# Varying a minibinder against a Pseudonocardia ATPase domain protein

The starting design was a 72-residue minibinder that rested its first and third helices against a histidine kinase/HSP90-like ATPase domain-containing protein from Pseudonocardia.

Target sequence: MAGAGAVSWPIPCEPAALEPVRRRLGRWLAAAGWPDEAVADVVLAVNEAVSNAVEHGCAQRCDGVRLDARVSTVAGRRRVDCTVHDCGDWDGVARRCATRGFGLPMIRELSDEVRIEHGGAGTTIHLTSLDPPG

Starting design: SKEEQDIKFLASLHRQLEKIAAEFPDVRAFAEKVLAEVKELQNLLAKNETFGINKKISEALEMFSELIKAMQ

The predicted pose of the binder on its target:
């Protein structure tokens, strides 16, 4: 895949998995040349998305949580797309976060674009952060 | 470095906690408690007192997640 800075990581469904995810994602983005402040914001946003998935998405003993991340360049601008997928039924929690809580608005504050998909197979949060040309 | 990542990460968390404390009176006391923990971790990093810092950061994030739940 052209511009093939892509990773796909299964994440154990336990709170202890969050720190390793933060470290790996941070190192991966830094190696791709992202500015430290942008790395920190992406990592915090993904941490909250994964934290919600671990808390709500693993109660049903599914395939667990997965983080996919991909850096690409479109029209001379770099972007990172992160996808947090779980097979949990936390649709009601996500809807409350989008309308009342801070968690999803915080993720939107830290990302240029956020999209949440709910389905019978689970919930997926898509995060996009744009980075200025470096 | 790992320390530089932690500094920037805590700065991001600090900014979000300030916004929560300012914008959500119902959880202001809780948000201020979490912010105090983040500020202490920032002070420890500034002094290069990094023993156990990863565990302390994880604990602060657990408190942050509890704060987020309380806002719902």
């Amino acid at each position: 895949m052209a511009g093939a800075g892509a990773v796909s990581w299964p994440i154990p469904c336990e709170p202890a998995a969050l720190e390793p995810v933060r470290r790996r994602l941070g190192r991966w983005l830094a190696a791709a040349g992202w500015p430290d402040e942008a790395v920190a914001d992406v990592v915090l946003a993904v941490n909250e998305a994964v934290s919600n998935a671990v808390e709500h998405g693993c109660a049903q003993r599914c395939d667990g949580v997965r983080l996919d991340a991909r850096v690409s360049t479109v029209a001379g601008r770099r972007r990172v797309d992160c996808t947090v997928h779980d097979c949990g039924d936390w649709d009601g929690v996500a809807r409350r976060c989008a309308t009342r809580g801070f968690g999803l608005p915080m993720i939107r504050e830290l990302s240029d674009e956020v999209r949440i998909e709910h389905g019978g197979a689970g919930t997926t949060i898509h995060l996009t952060s744009l980075d200025p040309p470096g | 470095s790992k320390e530089e990542q932690d500094i920037k990460f805590l700065a991001s968390l600090h900014r979000q906690l300030e916004k929560i404390a300012a914008e959500f009176p119902d959880v202001r006391a809780f948000a201020e408690k979490v912010l105090a923990e983040v500020k202490e971790l920032q002070n420890l990093l500034a002094k290069n007192e990094t023993f156990g810092i990863n565990k302390k950061i994880s604990e602060a994030l657990e408190m942050f997640s509890e704060l987020i739940k309380a806002m719902q």

In binder helix 1, F9, L13 and Q16 gathered around target L44, while S12 hydrogen-bonded to target D41, and R15 and K19 formed salt bridges with target D41 and E109, respectively. In helix 3, L61 lay against target R22, F64 against target E48 and M106, and I68 against target F102 and G103.

Nothing was measured in a laboratory: all structures were predicted, and each effect was judged from the model's assessment of the interface. Each trial made a mutation in the best binder so far, called the template. Residues belong to the binder unless marked as the target's.

## Trial 1: Q5K

Q5K, in helix 1, lowered predicted affinity. The glutamine had only grazed target G26 and R27, and the lysine added just a glancing contact with target A30. A positive charge so near an arginine may have been unfavorable.

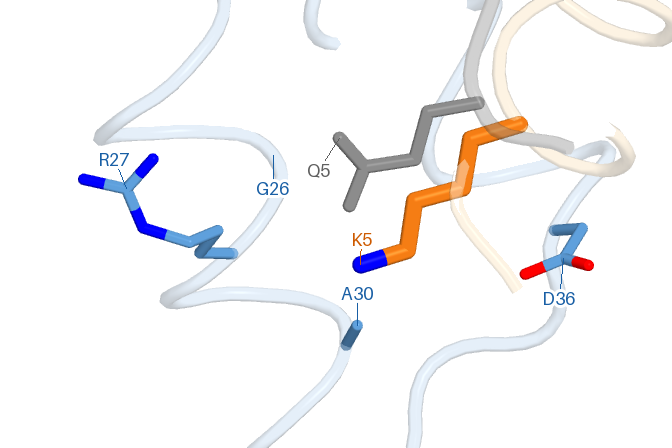
Q5K beside target G26, R27 and A30, with the old side chain in gray, the new one in orange and target residues in blue. Here and below, any dashes link polar atoms that lie close in one sampled model; the description keeps to bonds found in a majority of the models.

## Trial 2: I20E

With I20E in helix 1, the modelled interaction became much weaker. The isoleucine had no consistent target contact, yet the variant could not be placed reliably. Lost contacts do not explain this, although a charge may be poorly tolerated near the target's nonpolar residues or the binder's own core.

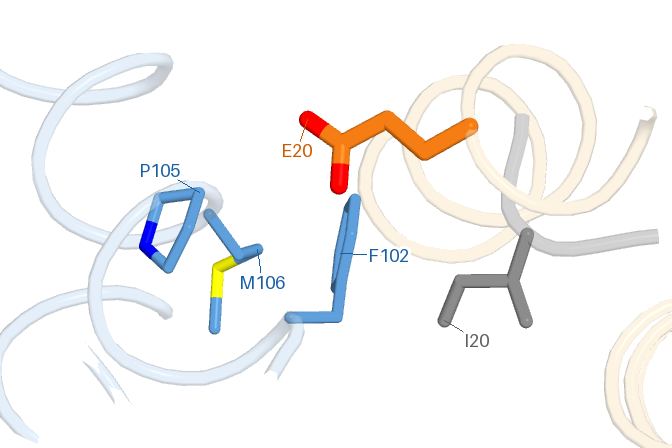
I20E overlaid on the template's pose, near target F102, P105 and M106.

## Trial 3: L61D

Predicted affinity fell sharply with L61D, in helix 3. The leucine had rested against target R22, whereas the aspartate variant had no dependable binding position. Aspartate can pair with arginine, but this site seems to call for a nonpolar surface instead.

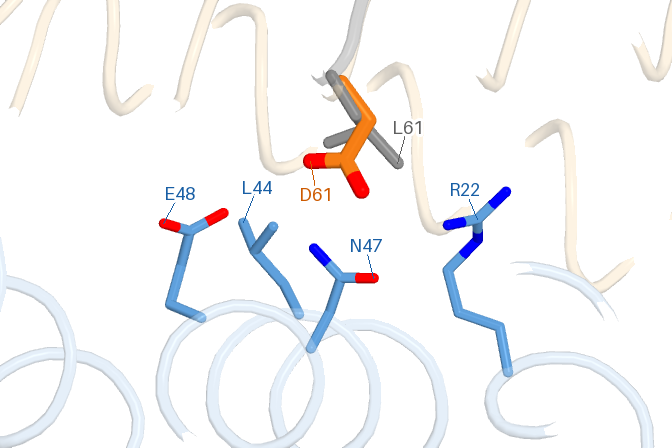
L61D overlaid on the template's pose, near target R22, L44, N47 and E48.

## Trial 4: S12K

The helix 1 variant S12K was expected to be a weaker binder. Serine had fitted against target A40 and hydrogen-bonded to target D41, and with lysine the binder's placement became uncertain. The long side chain probably lacked room, despite its complementary charge.

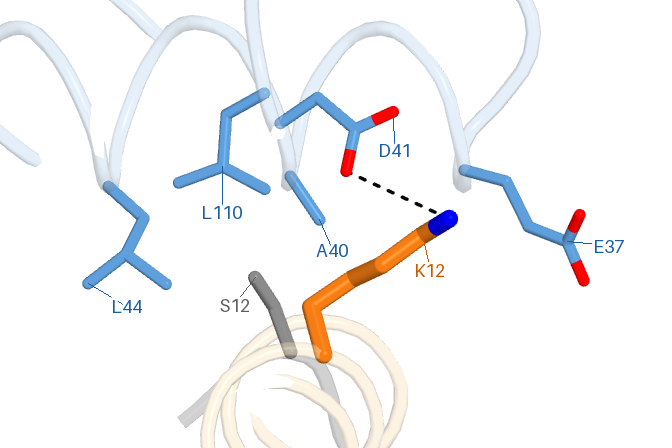
S12K with target E37, A40, D41 and L44.

## Trial 5: S12T

S12T left predicted affinity essentially unchanged and was not kept. Threonine preserved the hydrogen bond to target D41 and touched target L44 instead of A40, while Q16 gained a hydrogen bond to target E109. Either small hydroxyl side chain appeared to serve.

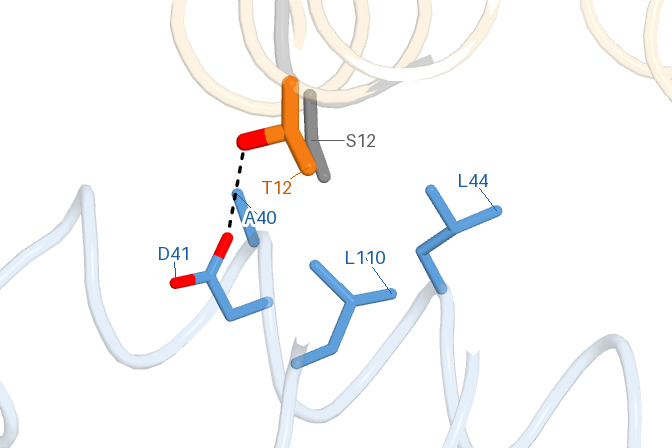
S12T with target A40, D41 and L44.

## Trial 6: L13Q

The modelled interface deteriorated severely with L13Q, in helix 1. Leucine had met target L44, but the glutamine variant found no convincing fit. A polar amide is costly to bury without hydrogen-bond partners, which may explain the loss.

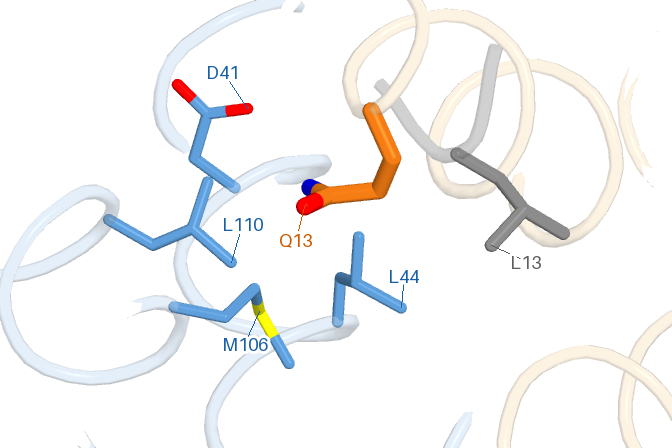
L13Q overlaid on the template's pose, near target L44, M106 and L110.

## Trial 7: F64D

Predicted affinity was lower for F64D, in helix 3. The ring had lain against target E48 and M106, and without it the complex was poorly defined. Aspartate presumably both removed nonpolar surface and brought a like charge toward target E48.

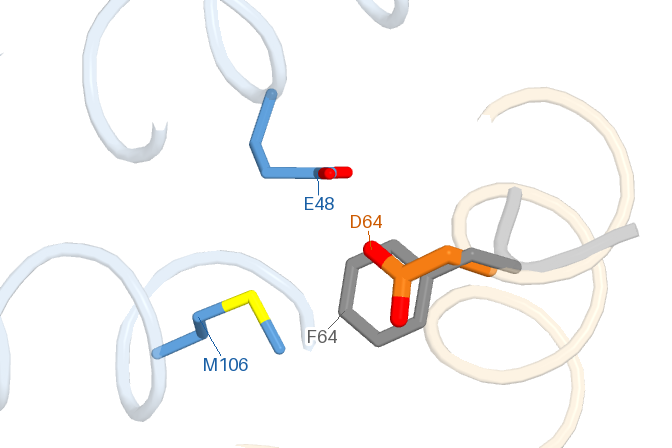
F64D with target E48 and M106.

## Trial 8: I20L

I20L made no appreciable difference to the modelled interaction, so the template stood. Neither side chain touched the target consistently. Elsewhere, F64 gained contact with target L44 and I68 lost contact with target G103. Set beside I20E, this suggests that nonpolar character mattered more than exact shape.

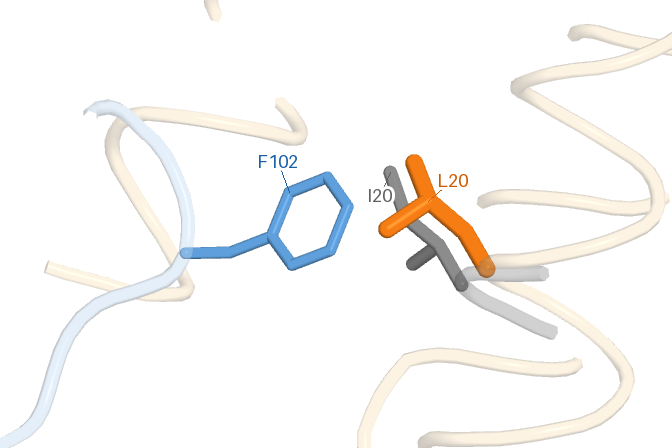
I20L near target F102.

## Trial 9: L13M

With L13M, predicted affinity stayed about level, and leucine was retained. Methionine also met target L44, although I68 slipped away from target G103. Methionine and glutamine are similar in size, so their different outcomes point to a need for hydrophobicity here.

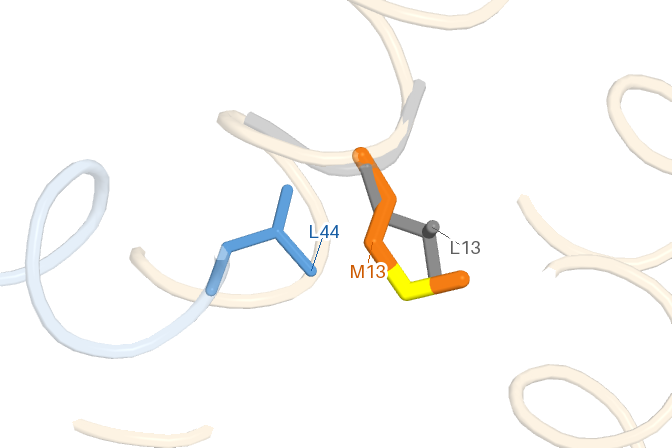
L13M beside target L44.

## Trial 10: S12D

S12D was expected to give a far weaker binder. Where serine had hydrogen-bonded to target D41, aspartate would set acid against acid, and no reliable arrangement emerged. Since lysine also fared poorly, the site probably suits a small, neutral residue.

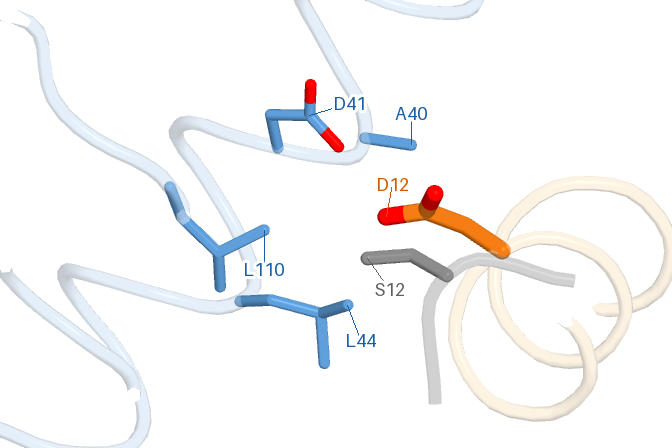
S12D with target A40, D41 and L44.

## Trial 11: Q16V

Predicted affinity rose with Q16V, in helix 1, and this variant replaced the starting design as the template. Glutamine had touched target L44, M106 and L110, of which valine kept M106 and L110. F64 now reached target L44 and R15 gained a salt bridge to target E109, while I68 lost target G103. A nonpolar side chain plausibly suited this hydrophobic patch better than an amide.

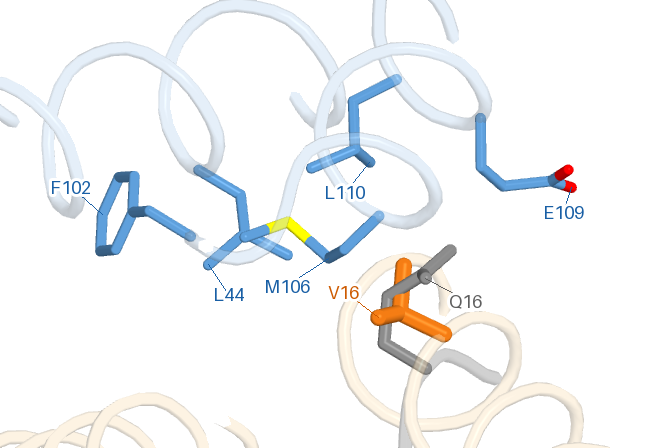
Q16V with target L44, M106, E109 and L110.

## Trial 12: D6S

D6S, in helix 1, made the modelled interaction much weaker. Aspartate had formed a salt bridge with target R23, and with neutral serine the binder's position was unresolved. The charge pair likely helped anchor this end of the helix.

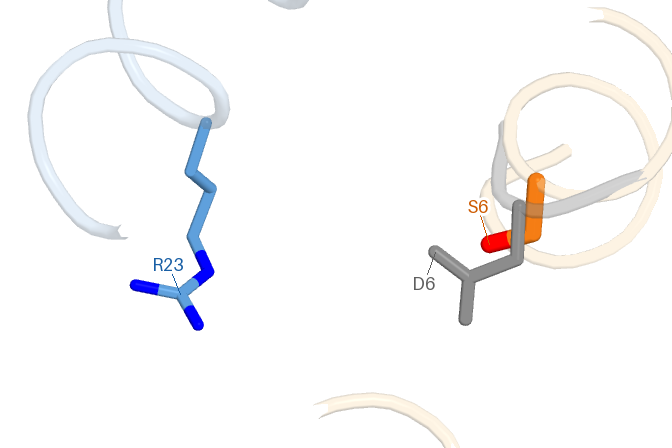
D6S beside target R23.

## Trial 13: K8F

The modelled interface improved with K8F, in helix 1, and the mutation was carried forward. Lysine had touched target D36 without forming a salt bridge, whereas phenylalanine spanned target D36 and E37. Its broader surface may have outweighed both the lost charge and the accompanying separation of F64 from target L44.

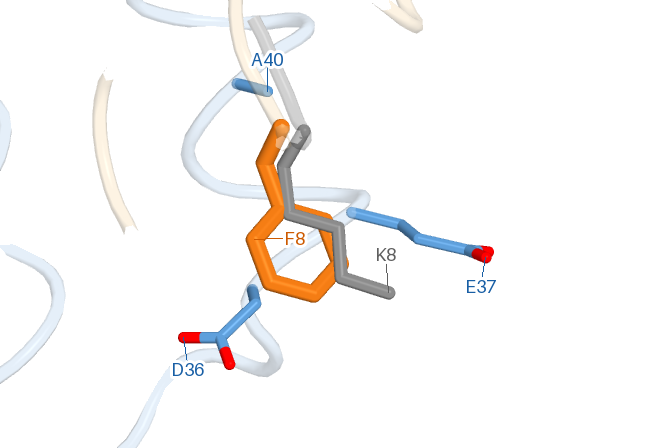
K8F with target D36, E37 and A40.

## Trial 14: Q5Y

Predicted affinity was far lower with Q5Y. In this template the glutamine hydrogen-bonded to target R23, while the tyrosine variant could not be positioned with any certainty. Together with Q5K, this suggests a site that takes a modest neutral side chain more readily than a bulky or positive one.

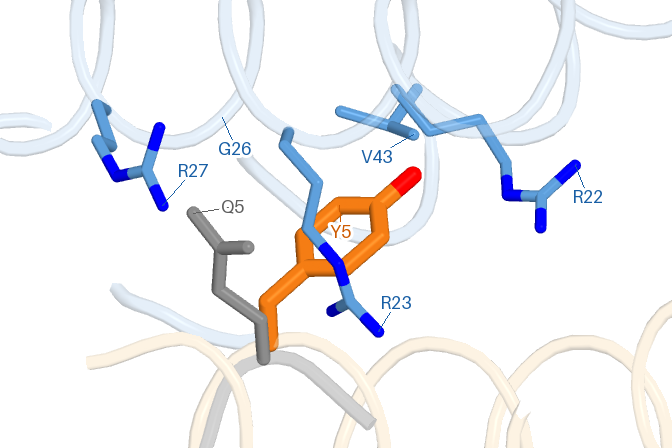
Q5Y overlaid on the template's pose, near target R22, R23, G26 and R27.

## Trial 15: D6W

D6W weakened the modelled interaction. The salt bridge to target R23 disappeared, and tryptophan made no lasting contact in its place. S58 gained a hydrogen bond to target R22 and F64 regained target L44, but E4 came close to the like charge of target D36. The loss was smaller than with serine, though both results implicate the missing acid.

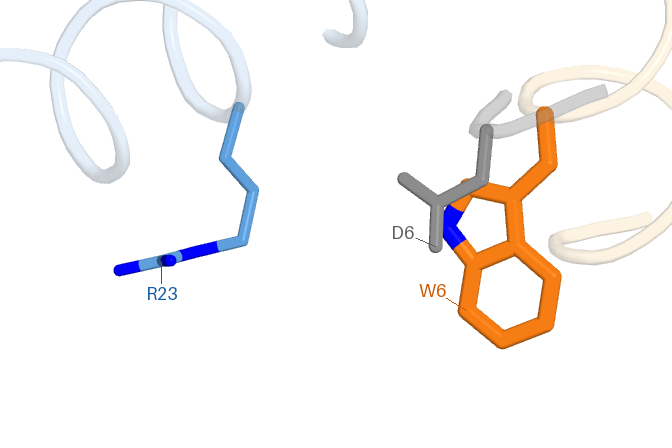
D6W beside target R23.

## Trial 16: E4K

The helix 1 variant E4K was expected to be a stronger binder and became the template. Glutamate had no regular partner, whereas lysine lay against target D36 and formed a salt bridge with it. Reversing the charge apparently turned a possible repulsion into an attraction.

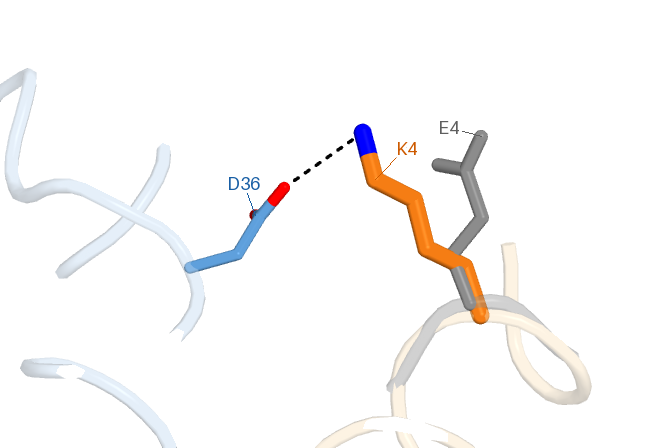
E4K beside target D36.

## Trial 17: V16F

V16F left predicted affinity about the same, so valine stayed. The ring kept the contacts with target M106 and L110 and added target L44, but I68 lost touch with target M106. The extra bulk may simply have traded one contact for another.

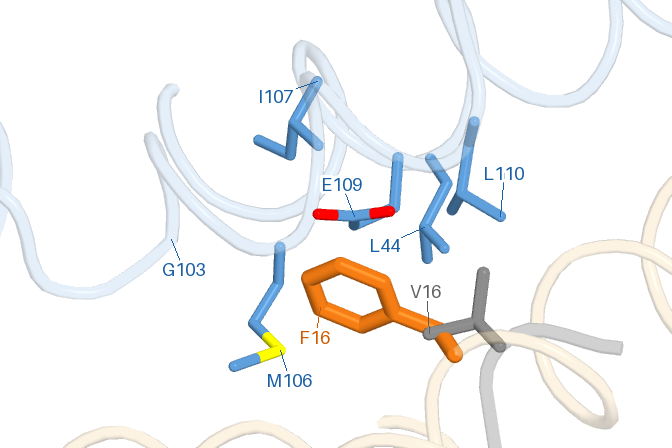
V16F with target L44, M106, I107 and L110.

## Trial 18: R15E

With R15E, in helix 1, the modelled interface deteriorated greatly. Arginine had formed a salt bridge with target D41, whereas glutamate found no stable partner. Q5 also lost its hydrogen bond to target R23, and I20 and I68, both touching target M106 in this template, parted from it. Repulsion from target D41 and E109 may have unsettled the wider interface.

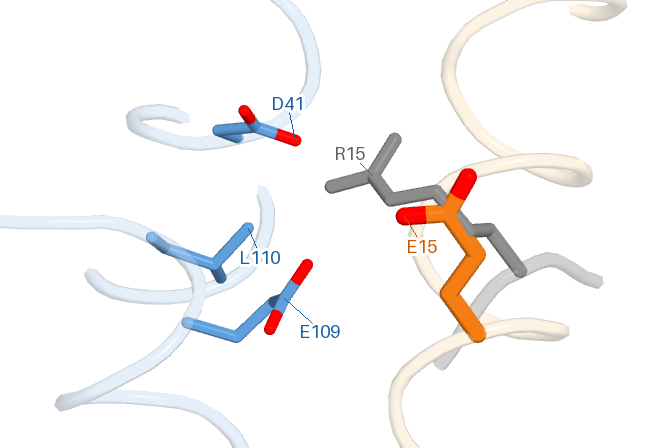
R15E with target D41, E109 and L110.

## Trial 19: F9L

F9L, in helix 1, raised predicted affinity and was kept. Phenylalanine had touched target R22, V43 and L44, while leucine met only L44. F64 gained contacts with target L44 and M106, although I20 lost the latter. The smaller side chain may have let helix 3 settle more favorably.

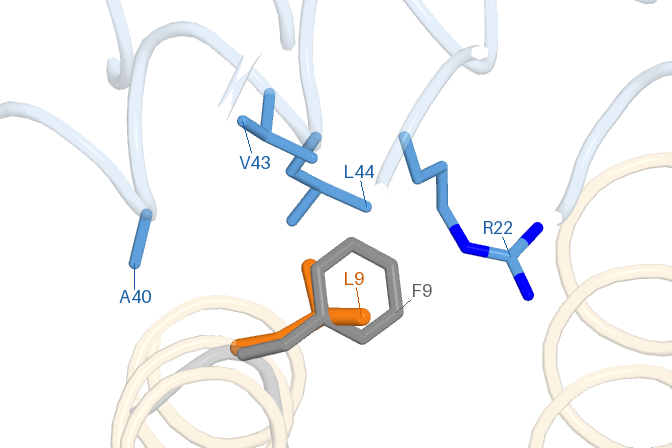
F9L with target R22, A40, V43 and L44.

## The final design: E4K+K8F+F9L+Q16V

The best design combined E4K+K8F+F9L+Q16V. Its predicted affinity was far higher than that of the starting design, and its interface was modelled with confidence.

Final design: SKEKQDIFLLASLHRVLEKIAAEFPDVRAFAEKVLAEVKELQNLLAKNETFGINKKISEALEMFSELIKAMQ

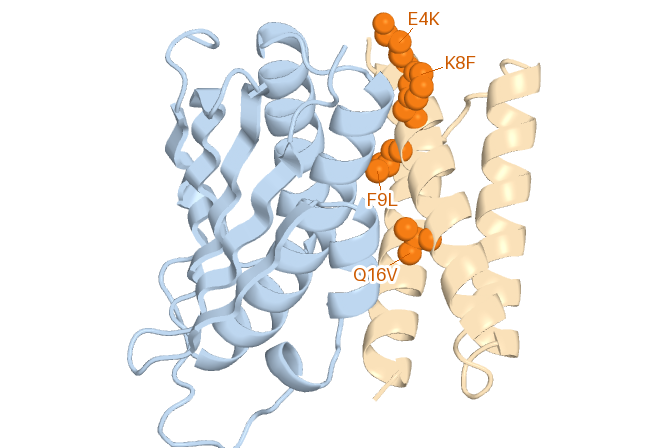
The final complex, with the target in pale blue, the binder in pale orange and side chains that differ from the start as orange spheres.

## What this target wants from a binder

The predictions favor nonpolar side chains over the patch formed by target L44, M106 and L110: leucine rather than phenylalanine at binder position 9, leucine or methionine at 13, and valine or phenylalanine at 16, supported by F64 and I68. They also favor leucine at 61 against target R22, phenylalanine at 8 across target D36 and E37, and isoleucine or leucine at 20.

Around this center, they favor complementary polar groups: K4 facing target D36, Q5 and D6 facing target R23, serine or threonine at 12 facing target D41, and R15 between target D41 and E109. Further modelled pairs, including K19 with target E109 and K69 with target E55, were never varied, and neither was I68, so their importance is uncertain.

The changes to avoid, by these predictions, are an acid at 15, 20, 61 or 64, either charge at 12, a polar amide at 13 or 16, lysine or tyrosine at 5, and loss of the acid at 6.